# Mutations at the interface of a nanobody and an Mth938-like protein

The target is a bacterial Mth938-like domain-containing protein.

Target sequence: MRIDFYSFGEVVINGKKYTSDVIIFPNKVNSSWWRKEGHELNMEDIKGIIEAAPKVLIVGTGAFGYVEVKQEVKEFLKSNNIELIAEPTDKSCKLYNEKFQAEEQVIAALHLTC

Starting nanobody, numbered sequentially along the chain: EVQLLESGGGLVQPGGSLRLSCAASGRTSGIDAMAWFRQAPGKERELVSEIDSGGRTGYADSVKGRFTISRDNSKNTLYLQMNSLKPEDTAVYYCNAIVRADRRDYTYWGQGTLVTVSS

Co-folded model of the target and the binder:
Amino acid sequence: MRIDFYSFGEVVINGKKYTSDVIIFPNKVNSSWWRKEGHELNMEDIKGIIEAAPKVLIVGTGAFGYVEVKQEVKEFLKSNNIELIAEPTDKSCKLYNEKFQAEEQVIAALHLTC
Amino acid sequence: EVQLLESGGGLVQPGGSLRLSCAASGRTSGIDAMAWFRQAPGKERELVSEIDSGGRTGYADSVKGRFTISRDNSKNTLYLQMNSLKPEDTAVYYCNAIVRADRRDYTYWGQGTLVTVSS
């Protein structure tokens, strides 16, 4: 799936607009992605991603990069040979499209606001 | 519901300073982050600065070193101290709040306050 547009609080994916945090899978978007801690990414937040077993996980960490990927998550991804890229969300969108166009097995988890 | 009211805008000469305030009322206990945005005539609204519930701050490159965001939780008020103002800082400044509730993020905006930087 391709990201057409991102701005604060909004992303357009394959022509459809989303205004809440999303996970972009190869063939679907989870439009109800919720993290208990708004500025953390914990193991419970990535269960569906783990099941999909991507080669690359891109995390959009918000407008100024405030979402902290917790150490337990980093260690788990490394142990499972999943490359983690965590960047502010505007940069993450560009990196996702690059990897998607290169036909890499990539999933994006995007925090759209602060 | 959260209501946001900005104040402190006005006319100032280049090099001058202003302090913007944003008073938050209503269900403010759920506020996860607050931010200042601005919109210059004929331009899109842009993020200027943000502060999260833990006090971490972020700034657009164009204002770093000149603007300081802060929050007084006892008064539910967000501030933006703007120093060394330039004509390109002329805009309507908007207060923004993000509330996390009911497994959703809710965004609230104020009405805006006009800042004009001109000789």

Nothing here is measured in a laboratory: all structures and outcomes are computed predictions.

## CDR3 and its surroundings

The first variant, I to W at position 98 in CDR3, gives about the same predicted affinity as the starting design. I98 rests against target F8 and T113, whereas W98 meets target G38, H39, H111 and C114. The larger ring seems to trade one set of contacts for another of similar worth. The starting design remains the template, the best design so far, from which each variant is made.

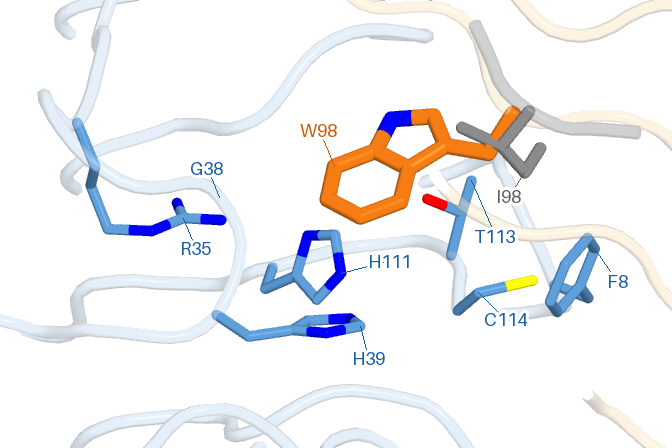
I to W at position 98 near target F8, H39, H111 and T113, with the old side chain gray, the new one orange and target residues blue. Dashes in these pictures mark polar contacts in a single prediction; the text goes by what most predictions agree on, which may be fewer bonds.

With S to F at position 29 in CDR1 and D to E at position 105 in CDR3, modelled affinity is higher than the template's. Neither residue at position 29 makes a lasting target contact. D105 lies near the like charge of target D21, while the longer E105 hydrogen bonds to target T113. That bond is a plausible cause, although neither mutation is tested alone. Both are carried forward.

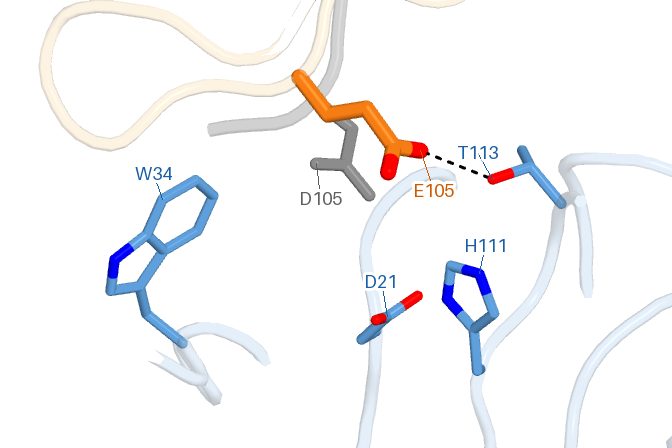
D to E at position 105, with target D21, W34, H111 and T113.

The computed effect of Y to R at position 59 in CDR2, together with R to N at position 100 in CDR3, is strongly unfavorable. In the template, Y59 only grazes target F64, while R100 lies against target W34 and G38 and hydrogen bonds to the backbone of target R35. The variant cannot be placed reliably on the target, so its contacts are unknown. Losing R100 may matter more, but the two effects cannot be separated.

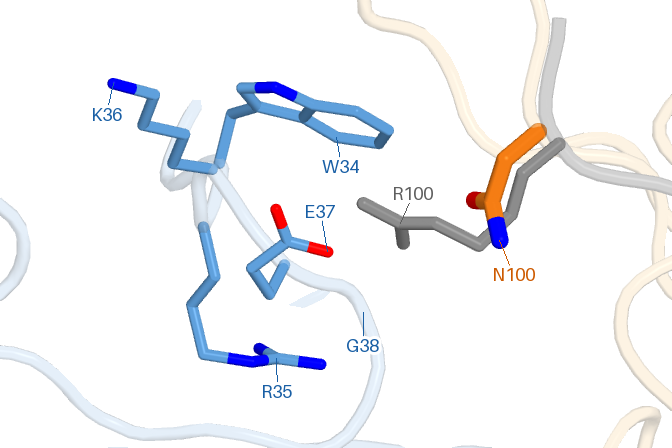
R to N at position 100, beside the target loop from W34 to G38.

## CDR2 and target Y66

Introduced into the template, E to L at position 50 in CDR2 is predicted to be neutral for binding and is not kept. Both side chains sit against target F64, Y66 and C114, although binder D52 loses its contact with target Y66. Filling this largely nonpolar space appears not to require a charge.

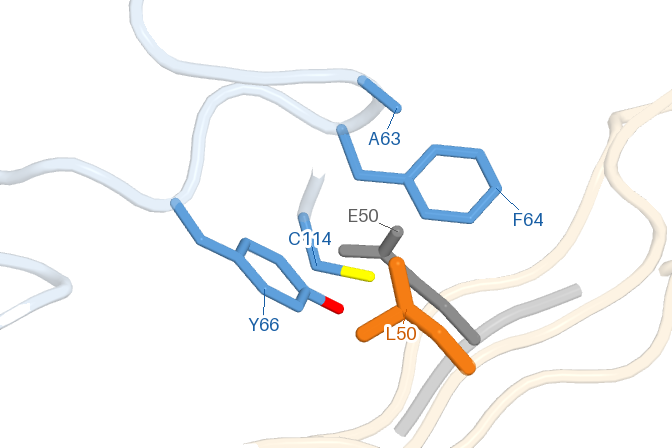
E to L at position 50, among target F64, Y66 and C114.

The binder bearing D to I at position 52 in CDR2 is expected to engage the target more tightly than the template does. Either residue contacts target H39 and Y66, but a hydrophobic side chain probably suits these rings better than a carboxylate, which is costly to remove from water. Binder D32 also gains a hydrogen bond to target H39. This variant becomes the template.

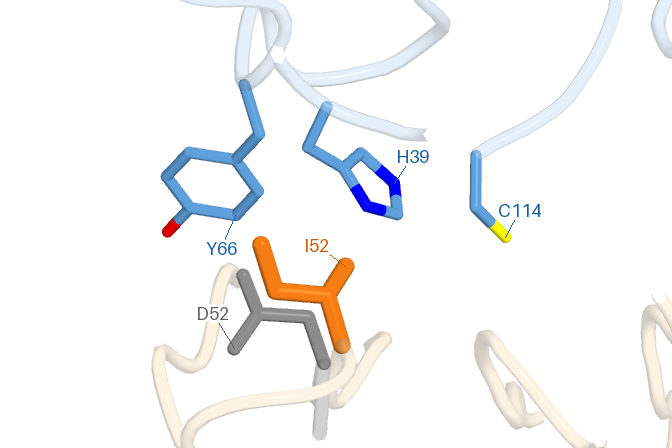
D to I at position 52, with target H39, Y66 and C114.

Changing T to A at position 57 in CDR2 brings a gain in predicted affinity and is carried forward. Both residues hydrogen bond to target Y66 through the binder's backbone, which needs no particular side chain. The contacts do not explain the gain.

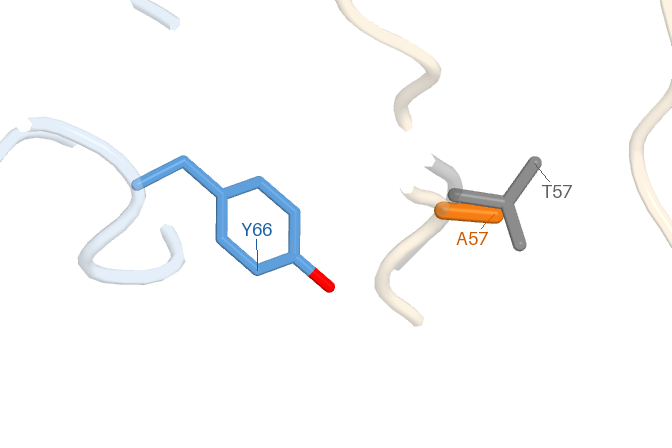
T to A at position 57, beside target Y66.

For I to N at position 52, modelled affinity is lower than the template's. The close contact of I52 with target H39 and Y66 dwindles to a light touch. Since aspartate and asparagine both fare worse than isoleucine, the position seems to favor nonpolar bulk, beyond the mere absence of charge.

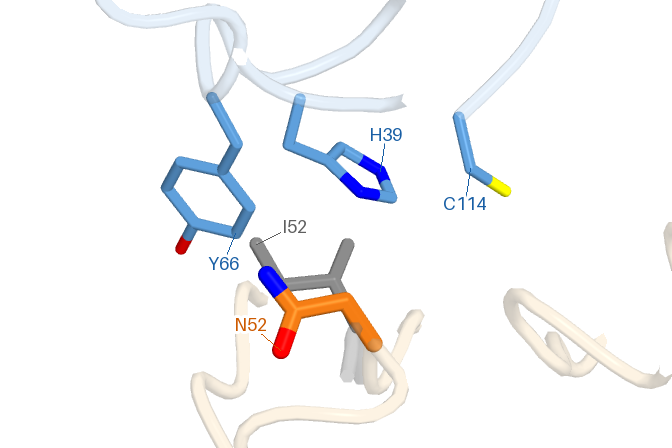
I to N at position 52, with target H39, Y66 and C114.

Pairing G to Y at position 58 in CDR2 with I to R at position 98 has a markedly unfavorable effect on computed binding. Y58 keeps the backbone hydrogen bond to target Y66 and adds packing against target F64 and Y66. R98 contacts target T113 and C114 but leaves target F8, while binder A33 and R56 lose their packing on target C114 and Y66, respectively. Crowding by the tyrosine or a charge in nonpolar surroundings could each be responsible.

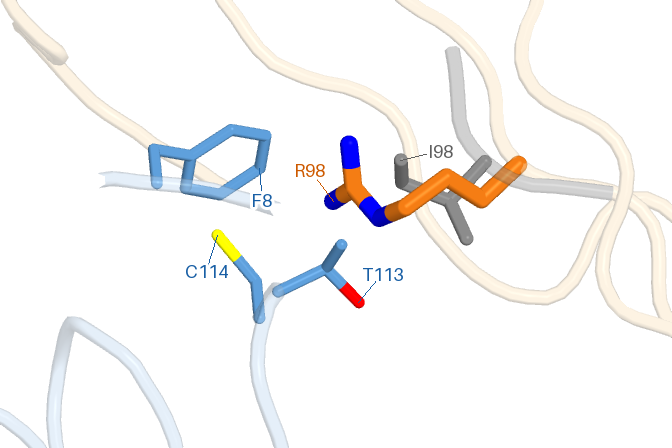
I to R at position 98, near target F8, T113 and C114.

## The target loop from W34 to H39

Placed in CDR3, R to E at position 104 is a neutral change for predicted binding. Either residue only brushes target W34, which probably explains why even a charge reversal is tolerated. The template keeps R104.

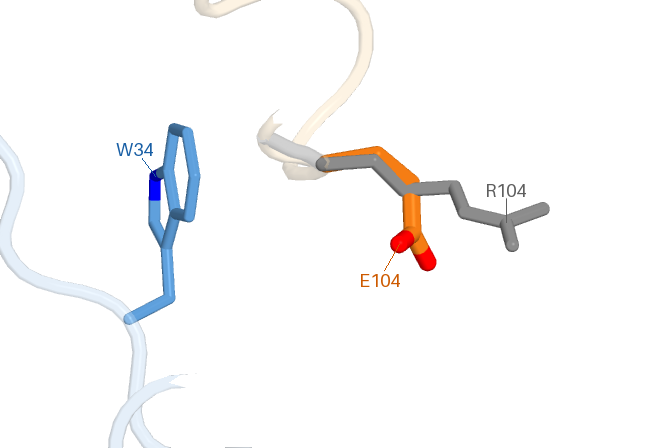
R to E at position 104, near target W34.

A binder carrying R to K at both positions 103 and 104 is modelled to hold the target about as tightly as the template, which stays unchanged. K103 lies against target W34 as R103 does, and position 104 remains marginal. Lysine's long aliphatic stem can apparently stand in for arginine's here.

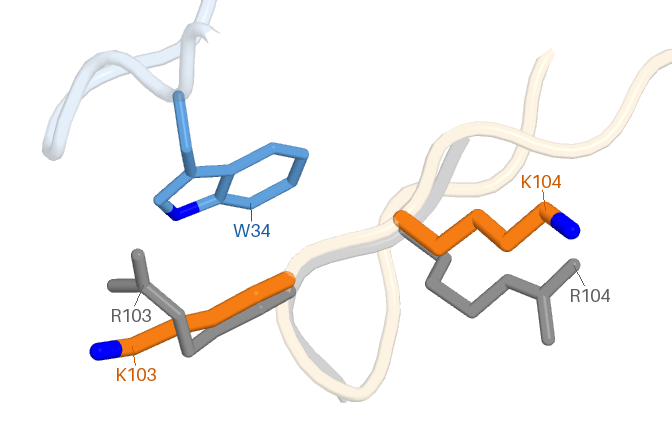
R to K at positions 103 and 104, with target W34.

The mutation D to R at position 32 in CDR1 produces a large loss of predicted affinity. D32 hydrogen bonds to target H39, whereas R32 hardly meets it. A long, positive side chain is likely a poor substitute for a short hydrogen bond acceptor beside this histidine.

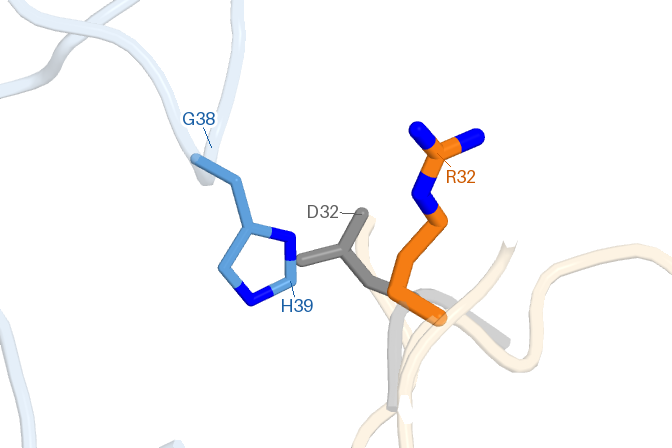
D to R at position 32, beside target G38 and H39.

With R to W at position 100, expected affinity falls below the template's. W100 preserves the contacts with target W34 and G38 and the hydrogen bond to the target R35 backbone. It also packs against that arginine and removes a close pairing of positive charges, so the contacts offer no clear reason for the loss.

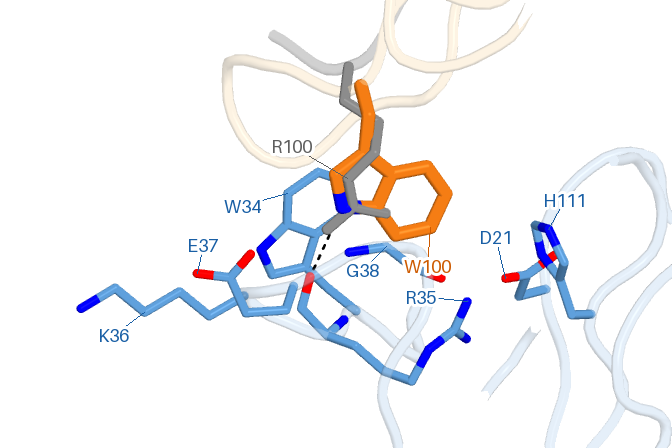
R to W at position 100, with target W34, R35 and G38.

The computed effect of D to N at position 32 is essentially null, and the template retains D32. Asparagine is similar in size and keeps the hydrogen bond to target H39, suggesting that this bond matters more than the negative charge.

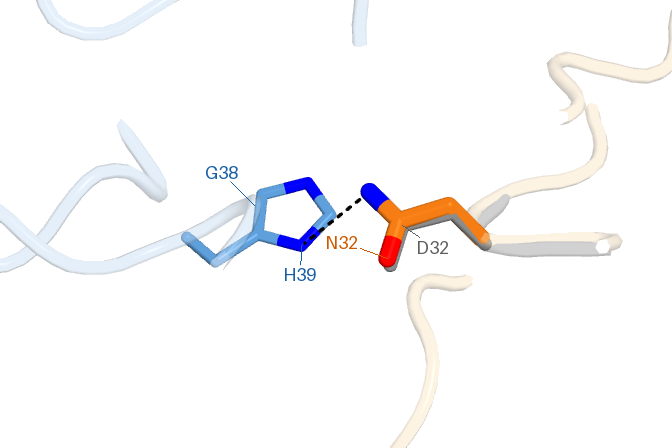
D to N at position 32, beside target G38 and H39.

Introduced at the same site, D to L at position 32 is a setback for predicted binding. Leucine settles against target G38 and H39, but its side chain cannot hydrogen bond. Taken together, the residues tried here imply that target H39 prefers a short polar partner at this position.

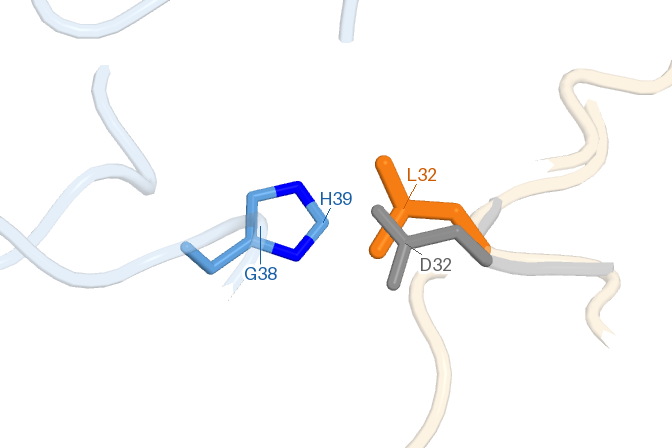
D to L at position 32, beside target G38 and H39.

## Target C114 and the flanking loops

The binder bearing E to R at position 50 and R to K at position 56, both in CDR2, is predicted to engage the target far less tightly than the template. R50 still contacts target F64, Y66 and C114. R56 lies against target Y66 and hydrogen bonds to its backbone, whereas K56 scarcely reaches it. The loss may reflect this weakened contact, a bulky cation at position 50, or both.

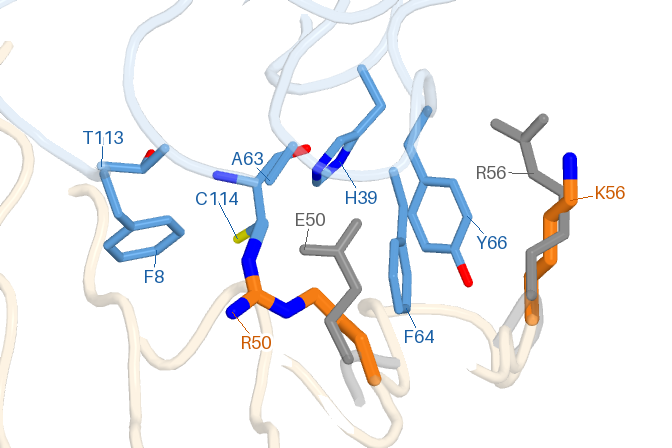
E to R at position 50 and R to K at position 56, with target F64, Y66 and C114.

Changing R to K at position 100 yields a loss of modelled affinity. Lysine keeps the charge and the contacts with target W34 and G38, but lacks the hydrogen bond to the target R35 backbone. Because tryptophan keeps that bond and also falls short, arginine's advantage may lie in its combination of reach, shape and hydrogen bonding.

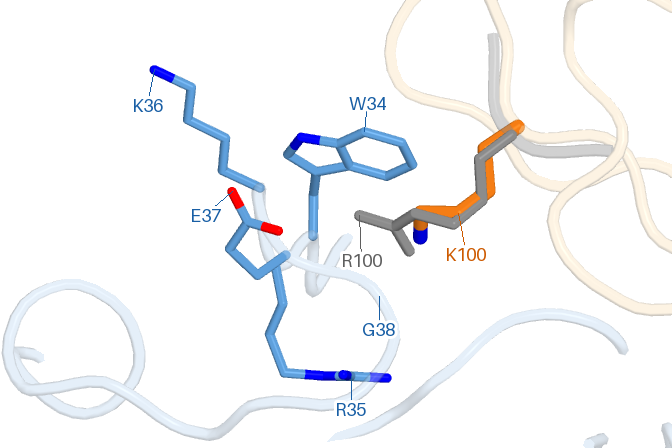
R to K at position 100, along the target loop from W34 to G38.

For A to N at position 33 in CDR1, expected affinity is much lower than the template's. Both residues touch target C114, but neighboring binder D32 loses its hydrogen bond to target H39. The larger polar side chain probably fits poorly and disturbs the loop.

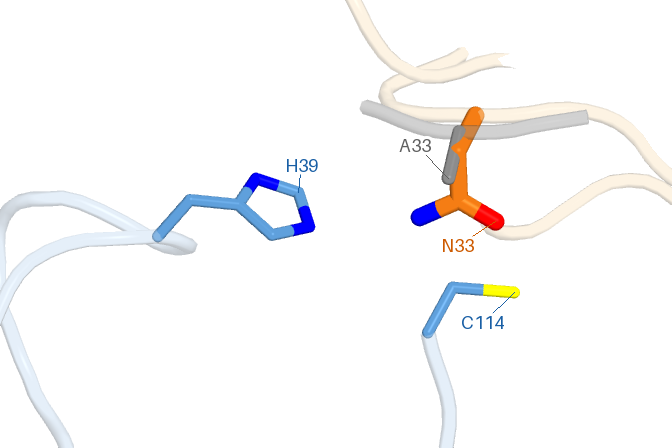
A to N at position 33, with target H39 and C114.

Combining E to Y at position 50 with I to V at position 98 has a strongly unfavorable computed effect on binding. Y50 retains the contacts with target F64, Y66 and C114, while the shorter V98 loses target F8 and only skims target T113. The hydrogen bonds from binder D32 to target H39 and from binder G58 to target Y66 also disappear. Excess bulk at position 50 or too little at 98 could shift the binder, but neither mutation is isolated.

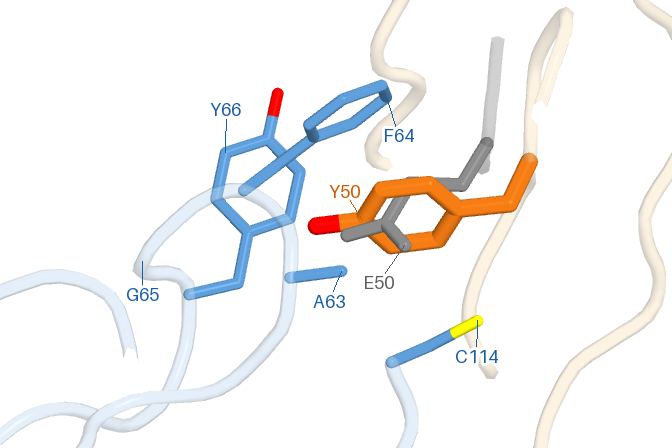
E to Y at position 50, among target F64, Y66 and C114.

## The interface as a whole

The best design carries S to F at position 29, D to I at position 52, T to A at position 57 and D to E at position 105. Its predicted binding is far better than the starting design's, and its interface is modelled with confidence.

Final sequence: EVQLLESGGGLVQPGGSLRLSCAASGRTFGIDAMAWFRQAPGKERELVSEIISGGRAGYADSVKGRFTISRDNSKNTLYLQMNSLKPEDTAVYYCNAIVRADRREYTYWGQGTLVTVSS

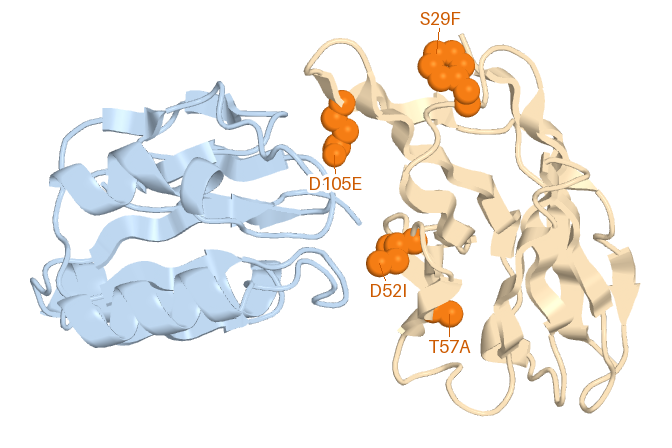
The final complex, with the target pale blue, the binder pale orange and side chains that differ from the start as orange spheres.

Around target F64, Y66 and H39, the predictions favor a hydrophobic residue such as isoleucine at binder position 52 and a medium-sized one, glutamate or leucine, at 50. Binder R56 and the backbone at 57 and 58 hydrogen bond to target Y66, with alanine preferred over threonine at 57. Framework residues F37 and L47 cover target F8 and F64, and binder I98 spans target F8 and T113, although tryptophan is tolerated there.

Elsewhere in the binder, the predictions favor aspartate or asparagine at 32 for target H39, a small alanine at 33 against target C114, and arginine at 100 along the target W34 loop. Glutamate at 105 reaches target T113, though its benefit is seen only alongside F29. Positions 103 and 104 accept lysine, and 104 also accepts glutamate.

The changes to avoid, by these predictions, are short polar residues at 52, arginine or leucine at 32, asparagine at 33 and replacement of R100. Large residues at 50 or 58, lysine at 56, arginine at 59, and arginine or valine at 98 also warrant caution, although each fares badly only as part of a pair and is never tested alone.